Student: What chemical problem does this site on the DnaA N-terminal domain-containing protein from Actinomycetota pose?

Tutor: It mixes oily and aromatic side chains with charged ones. A binder has to shield the former from water without burying the latter unpaired. Every structure and outcome here is computed, not measured.

Student: The target sequence is: MDIVAIRSQWVSILDRLERKDHIAWLAFFDARLVSIDRNTLSLDYSDSQKFATSHQFTASRQKHTALLEEAIFEVLGTKLTIAQDS

The starting nanobody is: QVQLQESGGGLVQAGGSLRLSCAASGSISSLIRMGWYRQAPGKQREFVAISAGGKTYYAGSVKGRFTISRDNAKNTVYLQMNSLEPEDTAVYYCNVGNPEASYWGQGTQVTVSA

Predicted starting complex, target first:
């Protein structure tokens, strides 16, 4: 699976994520999809982290990431791990 | 490939209103979000409002006072700012994007005097 294919489905992935958890959607809606290496998708979501002066976003990062990985699997059929590009 | 033109900033007294505009042009068919951020002197840039997928979200500090809207025919996003407070003083930035790229306006100054 290459990055161009993932980007083309990103709206569908975000729609699925929003149905699972509105706050998880808010954590990733402005992400840039930077690269993919093996099973790891690197995202830049530093703009969403500017909301992270709220403890809610920081404390829920593991949960929100797991839900995004779920949404990706449901849309693409591929199990990917999310990493933050930093 | 996306050009942004911001307008509508200025000086206003506390309790007043301003409307910011940001018109997008160029390769705009792939944009999935349009929104506003702001940066006060000496502070980090912070989220204000976003419009994405027919949904809107606001920072807690502006909820109920600011309204984001879009005019899809003009590819323009607006921020209506009511009940302005001195703490709203900042440079306001338009941000638009998709999963490949993020684009920022040059910023427009909003100054709220007591």
């Amino acid at each position: 699976m290459d990055i161009v294919a993932i980007r083309s489905q990103w709206v569908s992935i975000l729609d699925r994520l929003e149905r699972k958890d509105h706050i998880a959607w808010l954590a990733f809606f402005d992400a840039r999809l930077v690269s993919i290496d093996r099973n790891t998708l690197s995202l830049d979501y530093s703009d969403s982290q500017k909301f992270a002066t709220s403890h809610q976003f920081t404390a829920s990062r593991q949960k929100h990431t797991a839900l995004l990985e779920e949404a990706i699997f449901e849309v693409l059929g591929t199990k990917l791990t999310i990493a933050q590009d930093s | 490939q996306v050009q942004l033109q911001e307008s509508g900033g200025g000086l206003v007294q506390a309790g007043g209103s301003l409307r910011l505009s940001c018109a997008a042009s160029g390769s705009i068919s792939s944009l999935i979000r349009m929104g506003w951020y702001r940066q006060a002197p000496g502070k980090q840039r912070e989220f204000v409002a976003i419009s994405a997928g027919g949904k809107t979200y606001y920072a807690g500090s502006v909820k109920g006072r600011f309204t984001i809207s879009r005019d899809n025919a003009k590819n323009t996003v607006y921020l209506q700012m009511n009940s302005l407070e001195p703490e709203d003083t900042a440079v306001y930035y338009c941000n638009v994007g998709n999963p490949e790229a993020s684009y920022w306006g040059q910023g427009t100054q909003v100054t709220v005097s007591a």

Numbering runs sequentially along each chain. What happens in the first trial, which swaps the binder's arginine 33 to leucine in CDR1?

Tutor: It ranks lower than the start. The swap removes a charge, but neither design has a reliable placement on the target, so contacts cannot explain the drop.

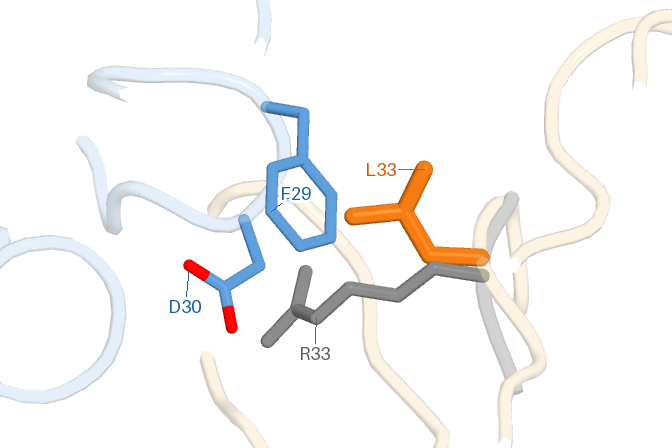
Arginine 33 to leucine near the target's Phe29 and Asp30, with the old side chain gray, the new one orange and target residues blue. Each close-up shows one of several predicted models, with close polar atoms joined by dashes; only those that persist from model to model count as bonds in the text.

Student: And that swap together with tyrosine 57 to asparagine in CDR2 and proline 99 to tryptophan in CDR3?

Tutor: The set is predicted to be deleterious. The binding position stays uncertain, and no single swap can be blamed.

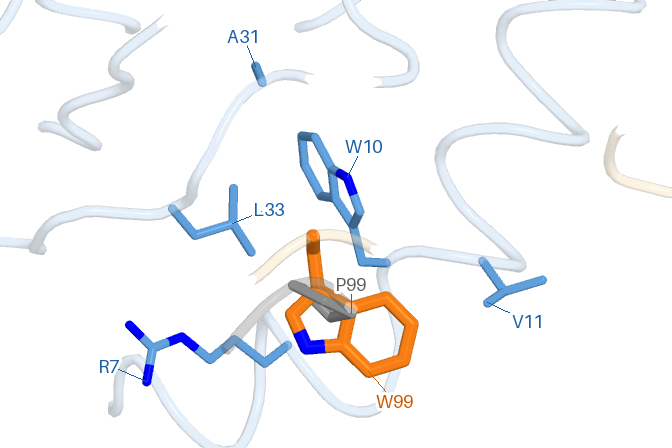
Proline 99 to tryptophan, with the target's Arg7, Trp10 and Leu33.

Student: What about isoleucine 32 to aspartate, lysine 55 to arginine and alanine 101 to serine, one in each CDR?

Tutor: Together they are predicted to be neutral. The loops become more polar, but no clear interface emerges, and the starting design stays.

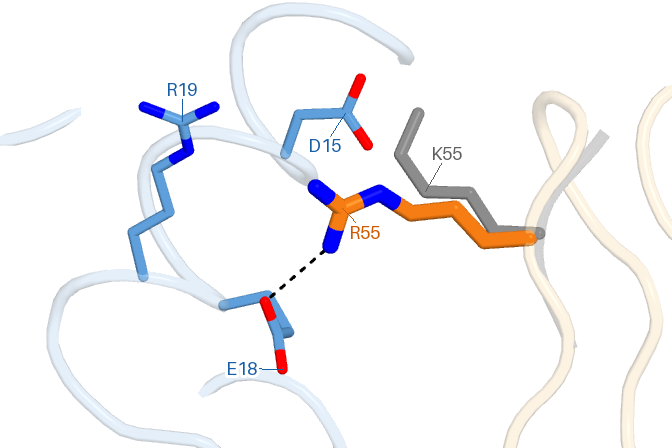
Lysine 55 to arginine near the target's Asp15 and Glu18, with the old binder overlaid on the new pose.

Student: Serine 102 to aspartate, in CDR3?

Tutor: That ranks lower. It adds a negative charge, whose partners cannot be identified without a dependable pose.

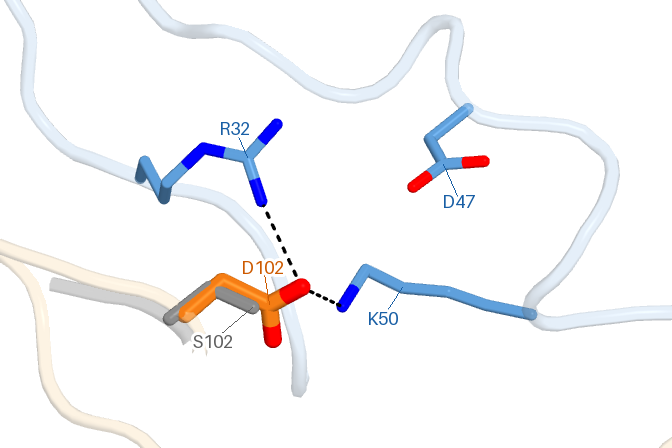
Serine 102 to aspartate, with the target's Arg32, Asp47 and Lys50.

Student: And serine 102 to phenylalanine?

Tutor: The swap is predicted to be deleterious. An aromatic ring offers more surface to bury, yet the binder remains unplaced.

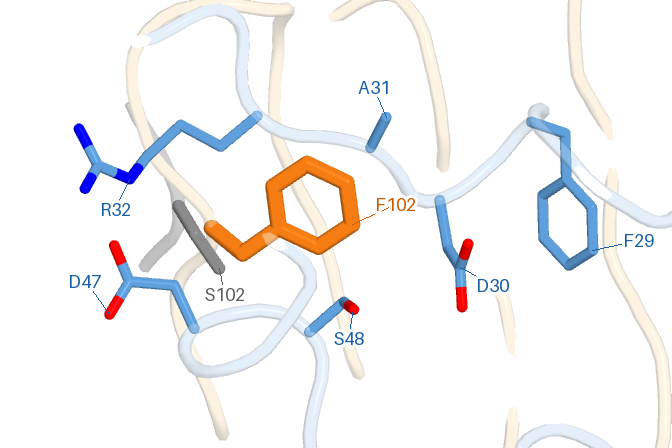
Serine 102 to phenylalanine, with the target's Asp30, Arg32 and Asp47.

Student: How does proline 99 to glycine fare?

Tutor: It ranks lower. Glycine may loosen CDR3, though there are no trustworthy contacts to support that inference.

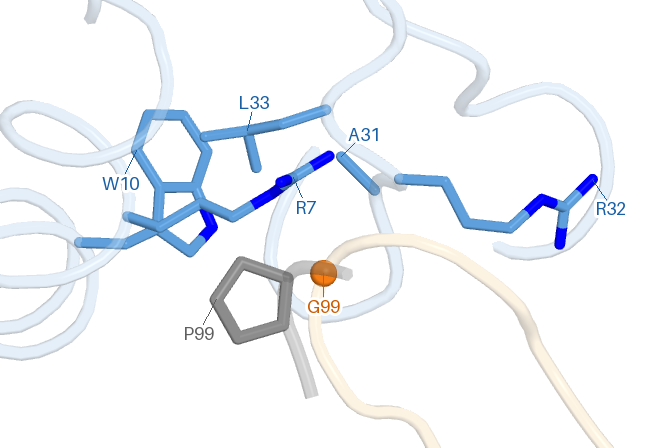
Proline 99 to glycine, with the target's Arg7, Trp10 and Leu33.

Student: Take isoleucine 50 to leucine and tyrosine 57 to lysine in CDR2, with asparagine 98 to leucine in CDR3.

Tutor: This combination ranks lower, for reasons its uncertain pose leaves open. The start is still the best design so far.

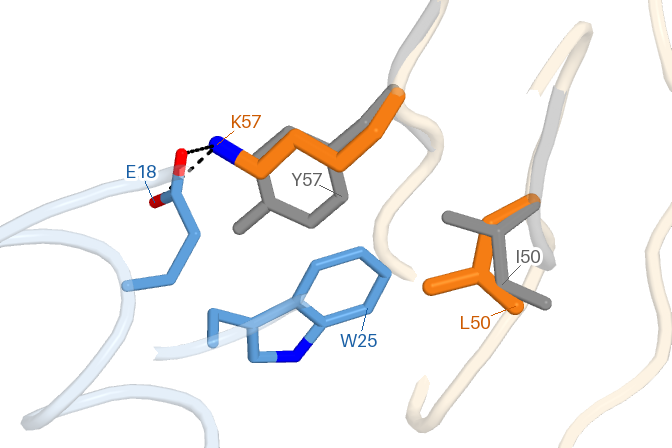
Tyrosine 57 to lysine and isoleucine 50 to leucine near the target's Glu18 and Trp25, with the old binder overlaid on the new pose.

Student: What about isoleucine 50 to valine, with asparagine 95 to histidine and alanine 101 to valine in CDR3?

Tutor: This ranks far higher and becomes the best design so far. A well-defined interface now appears. Val50 rests against the target's Trp25 and Phe29, a natural match between a small hydrocarbon and aromatic rings. His95 lies against the target's Asp30 and Asp47, hydrogen bonding to the latter, while Val101 only grazes its Arg32. The credit belongs to the set, since no swap is isolated.

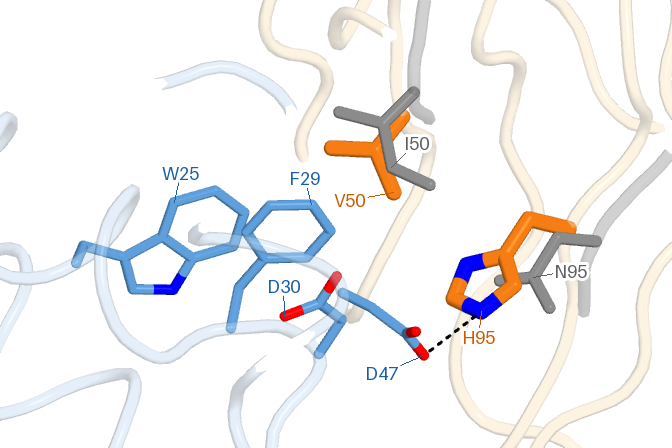
Isoleucine 50 to valine and asparagine 95 to histidine, with the target's Trp25, Phe29, Asp30 and Asp47.

Student: From there, arginine 33 to alanine, valine 50 to serine and asparagine 98 to aspartate?

Tutor: They are predicted to be strongly deleterious, and the pose becomes unreliable. Arg33 had covered the target's Phe29 and Asp30 and hydrogen bonded to the Asp30 backbone, whereas Asn98 only brushed its Ala31 and Arg32. Shortening Arg33 while making Val50 polar plausibly uncovers the aromatic patch.

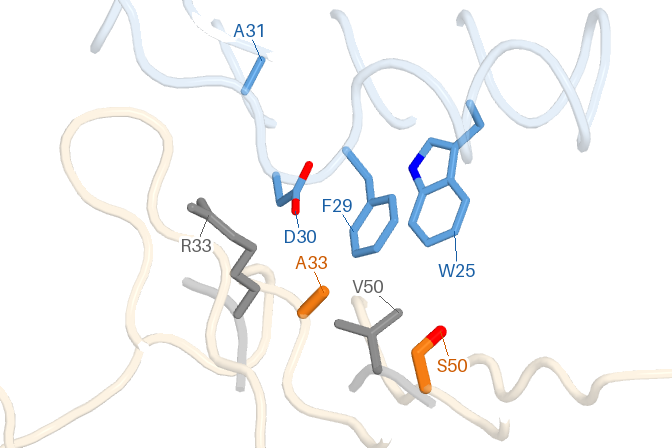
Arginine 33 to alanine and valine 50 to serine, with the target's Trp25, Phe29 and Asp30.

Student: Alanine 52 to leucine, in CDR2?

Tutor: It ranks higher and is carried forward. Alanine hardly reaches the target's Trp25, but leucine settles against its Val11, Leu14 and Phe29. The added hydrophobic burial seems to outweigh the loss of the binder's Tyr57 hydrogen bond to Glu18 and contact with His22.

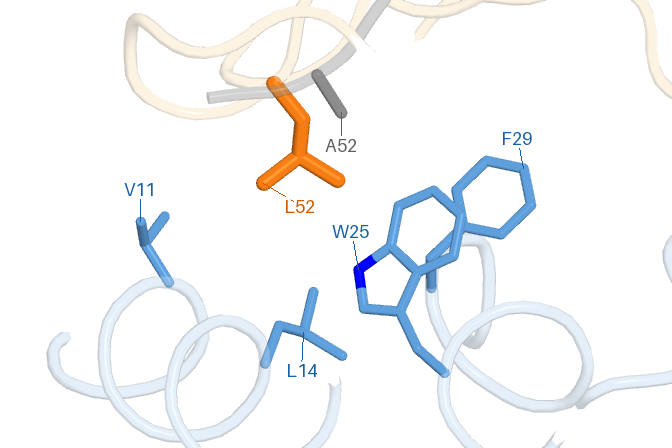
Alanine 52 to leucine, with the target's Val11, Leu14, Trp25 and Phe29.

Student: Arginine 33 to tyrosine, together with tyrosine 57 to arginine?

Tutor: The pair is predicted to be beneficial, and both swaps are kept. Tyr33 covers the target's Phe29 and Asp30 as arginine did, now with a ring. Arg57 keeps tyrosine's contacts with the target's Glu18 and Trp25 and adds a salt bridge to Glu18, as does the binder's Lys55. On the target, Leu52 trades Val11 for Trp25, and His95's hydrogen bond moves from Asp47 to Asp30. Either swap could drive the gain.

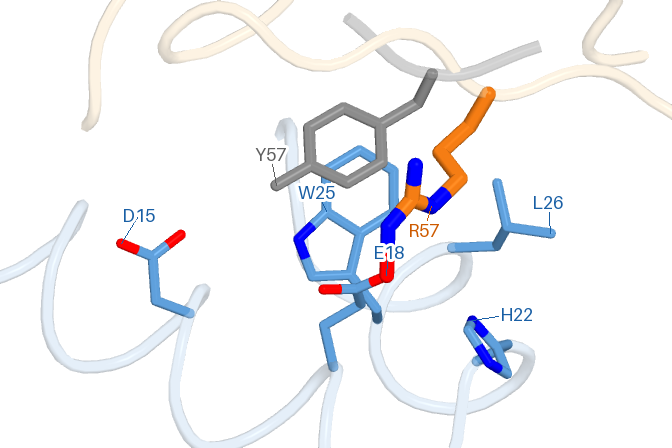
Tyrosine 57 to arginine, with the target's Glu18, His22 and Trp25.

Student: What of asparagine 98 to glycine, proline 99 to glutamate and valine 101 to alanine?

Tutor: That design ranks far lower, and the contacts explain little. Like proline, Glu99 meets the target's Arg7, Trp10 and Leu33, keeping a backbone hydrogen bond to Leu33. Positions 98 and 101 remain peripheral, and Leu52 slips off the target's Leu14. A floppier CDR3 or a charge beside oily residues may be responsible.

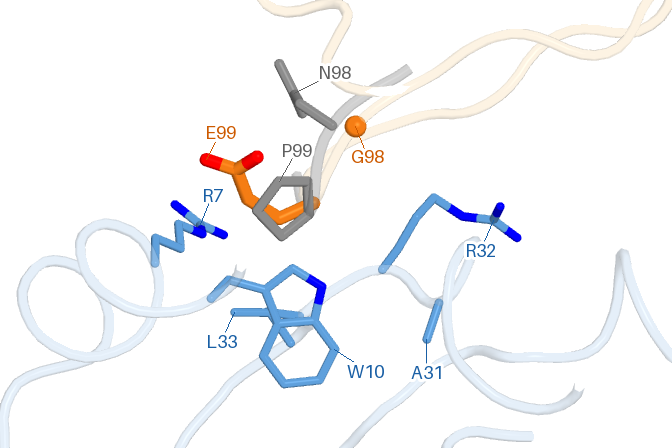
Proline 99 to glutamate and asparagine 98 to glycine, with the target's Arg7, Trp10, Arg32 and Leu33.

Student: Tyrosine 33 to valine, on its own?

Tutor: The prediction is that it is deleterious. Valine still touches the target's Phe29 but no longer its Asp30. Leu52 also leaves the target's Trp25, and His95 loses its Asp30 hydrogen bond and Asp47 contact. A long side chain here appears to support its neighbours.

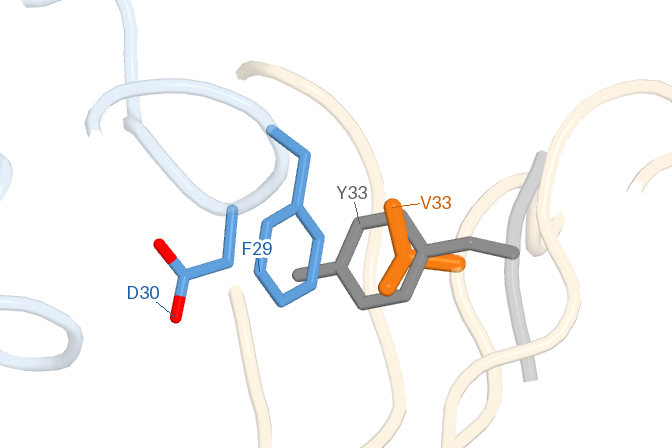
Tyrosine 33 to valine, with the target's Phe29 and Asp30.

Student: Arginine 57 to threonine?

Tutor: It is predicted to be neutral, so arginine stays. Threonine retains the target's Trp25 but gives up the Glu18 salt bridge, suggesting that this bridge is dispensable. The binder's framework Tyr37 also exchanges a hydrogen bond to Asp30 for contact with Phe51.

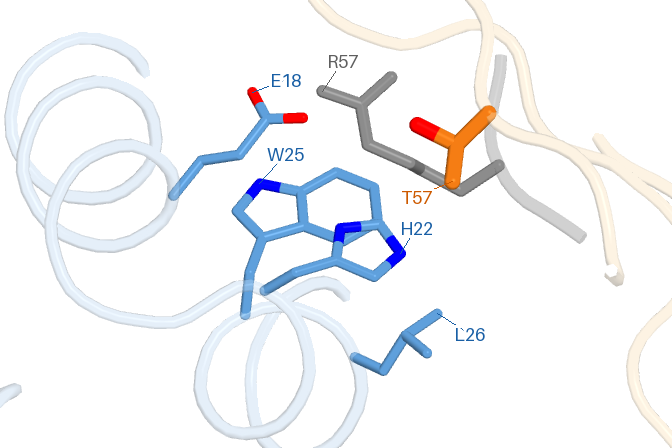
Arginine 57 to threonine, with the target's Glu18 and Trp25.

Student: Proline 99 to leucine?

Tutor: This ranks lower, despite touching more of the target. Leucine keeps proline's contacts and backbone hydrogen bond and also reaches the target's Ile6 and Arg32. Among other shifts, the binder's Ile32 leaves Val11 and its Tyr37 loses the bond to Asp30. Proline's ring may hold the loop in a useful shape, which would fit the drop with glycine too.

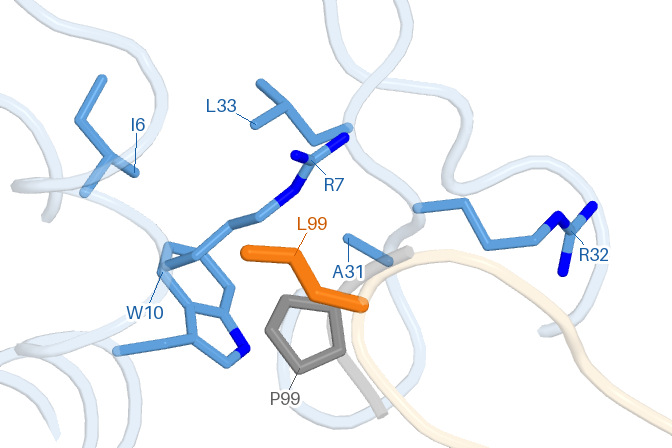
Proline 99 to leucine, with the target's Ile6, Arg7, Trp10, Arg32 and Leu33.

Student: What does serine 102 to aspartate do in the present design?

Tutor: Here it is predicted to be beneficial, giving a new best design so far. Serine hydrogen bonded to the target's Arg32 and Asp47, while aspartate merely skims Arg32. The binder's Phe47 gains a backbone hydrogen bond with the target's Gln49, and Lys55 settles against Glu18, though His95 and Trp104 lose contacts. The gain may come from this repositioning, as the local contacts don't explain it. The same swap ranked lower in the starting design, so context matters.

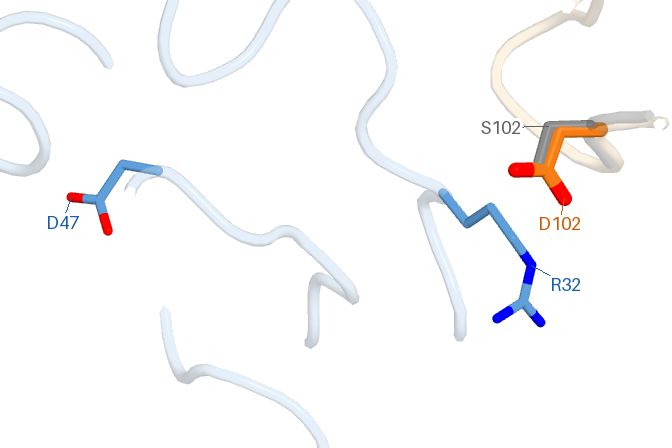
Serine 102 to aspartate, with the target's Arg32 and Asp47.

Student: Tyrosine 33 to leucine, with arginine 57 to lysine?

Tutor: The two are predicted to be strongly deleterious. Both keep their predecessors' target partners, including the Glu18 salt bridge, and Asp102 even gains a bridge to the target's Arg32. However, the binder's Phe47 loses its hold on Gln49 and Lys50, and Lys55 sits less closely on Glu18. Losing tyrosine's flat ring may matter, but the contacts don't account for so large a drop.

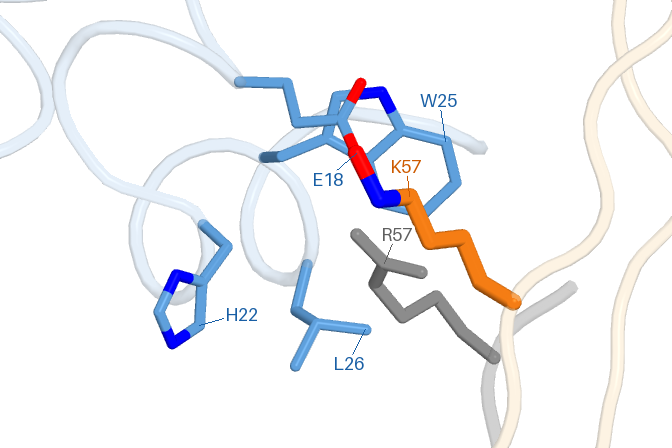
Arginine 57 to lysine, with the target's Glu18 and Trp25.

Student: Valine 50 to serine, leucine 52 to arginine and lysine 55 to arginine?

Tutor: The variant ranks far lower and has no dependable pose. Val50 and Leu52 had covered the target's Trp25 and Phe29, and Lys55 had paired with its Asp15 and Glu18. Arginine could preserve that charge pairing, so putting polar groups on the aromatic patch is the likelier cause.

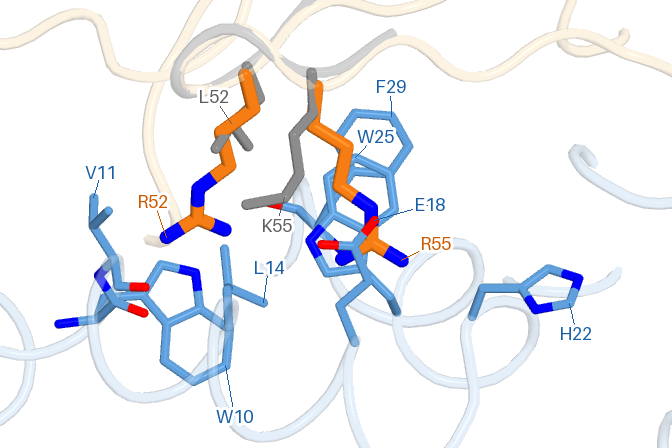
Leucine 52 to arginine and lysine 55 to arginine near the target's Glu18, Trp25 and Phe29, with the variant overlaid on the earlier design's pose.

Student: Which design is best overall?

Tutor: The one combining Tyr33, Val50, Leu52, Arg57, His95, Val101 and Asp102. It ranks far higher than the start, and its interface is predicted with confidence.

Its sequence is: QVQLQESGGGLVQAGGSLRLSCAASGSISSLIYMGWYRQAPGKQREFVAVSLGGKTRYAGSVKGRFTISRDNAKNTVYLQMNSLEPEDTAVYYCHVGNPEVDYWGQGTQVTVSA

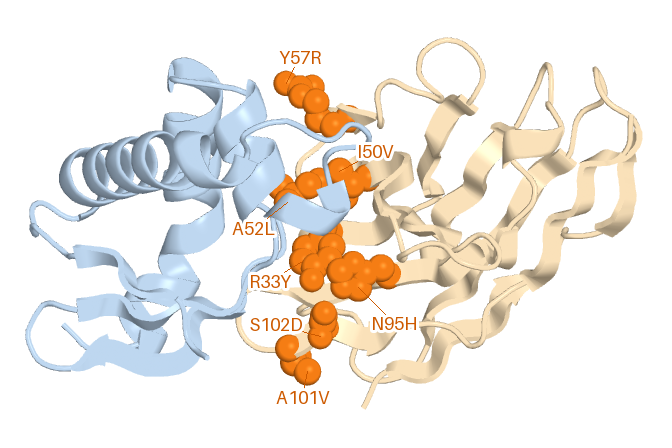
The whole final complex, with the target pale blue, the binder pale orange and side chains that differ from the start as orange spheres.

Student: So what does this target want from a binder?

Tutor: The predictions favor covering its Trp25 and Phe29 with hydrophobic side chains, valine at binder position 50 and leucine at 52, with tyrosine at 33 spanning Phe29 and Asp30. They favor proline at 99, against the target's Arg7, Trp10 and Leu33.

Around that core, the binder's Lys55 and Arg57 meet the acidic Asp15 and Glu18, although threonine serves about as well at 57. Its Glu100 pairs with the target's Arg7, and His95 lies on Asp30. In the framework, Tyr37 hydrogen bonds to the target's Asp30, Arg45 and the Phe47 backbone bond to Gln49, and Phe47 rests on Leu26, Phe29 and Lys50. Aspartate at 102 is favored only in the later design.

The predictions argue against shrinking position 33 or replacing Pro99 and, from combined swaps only, against polar residues at 50 and 52. An extra contact or salt bridge is not enough to expect tighter binding.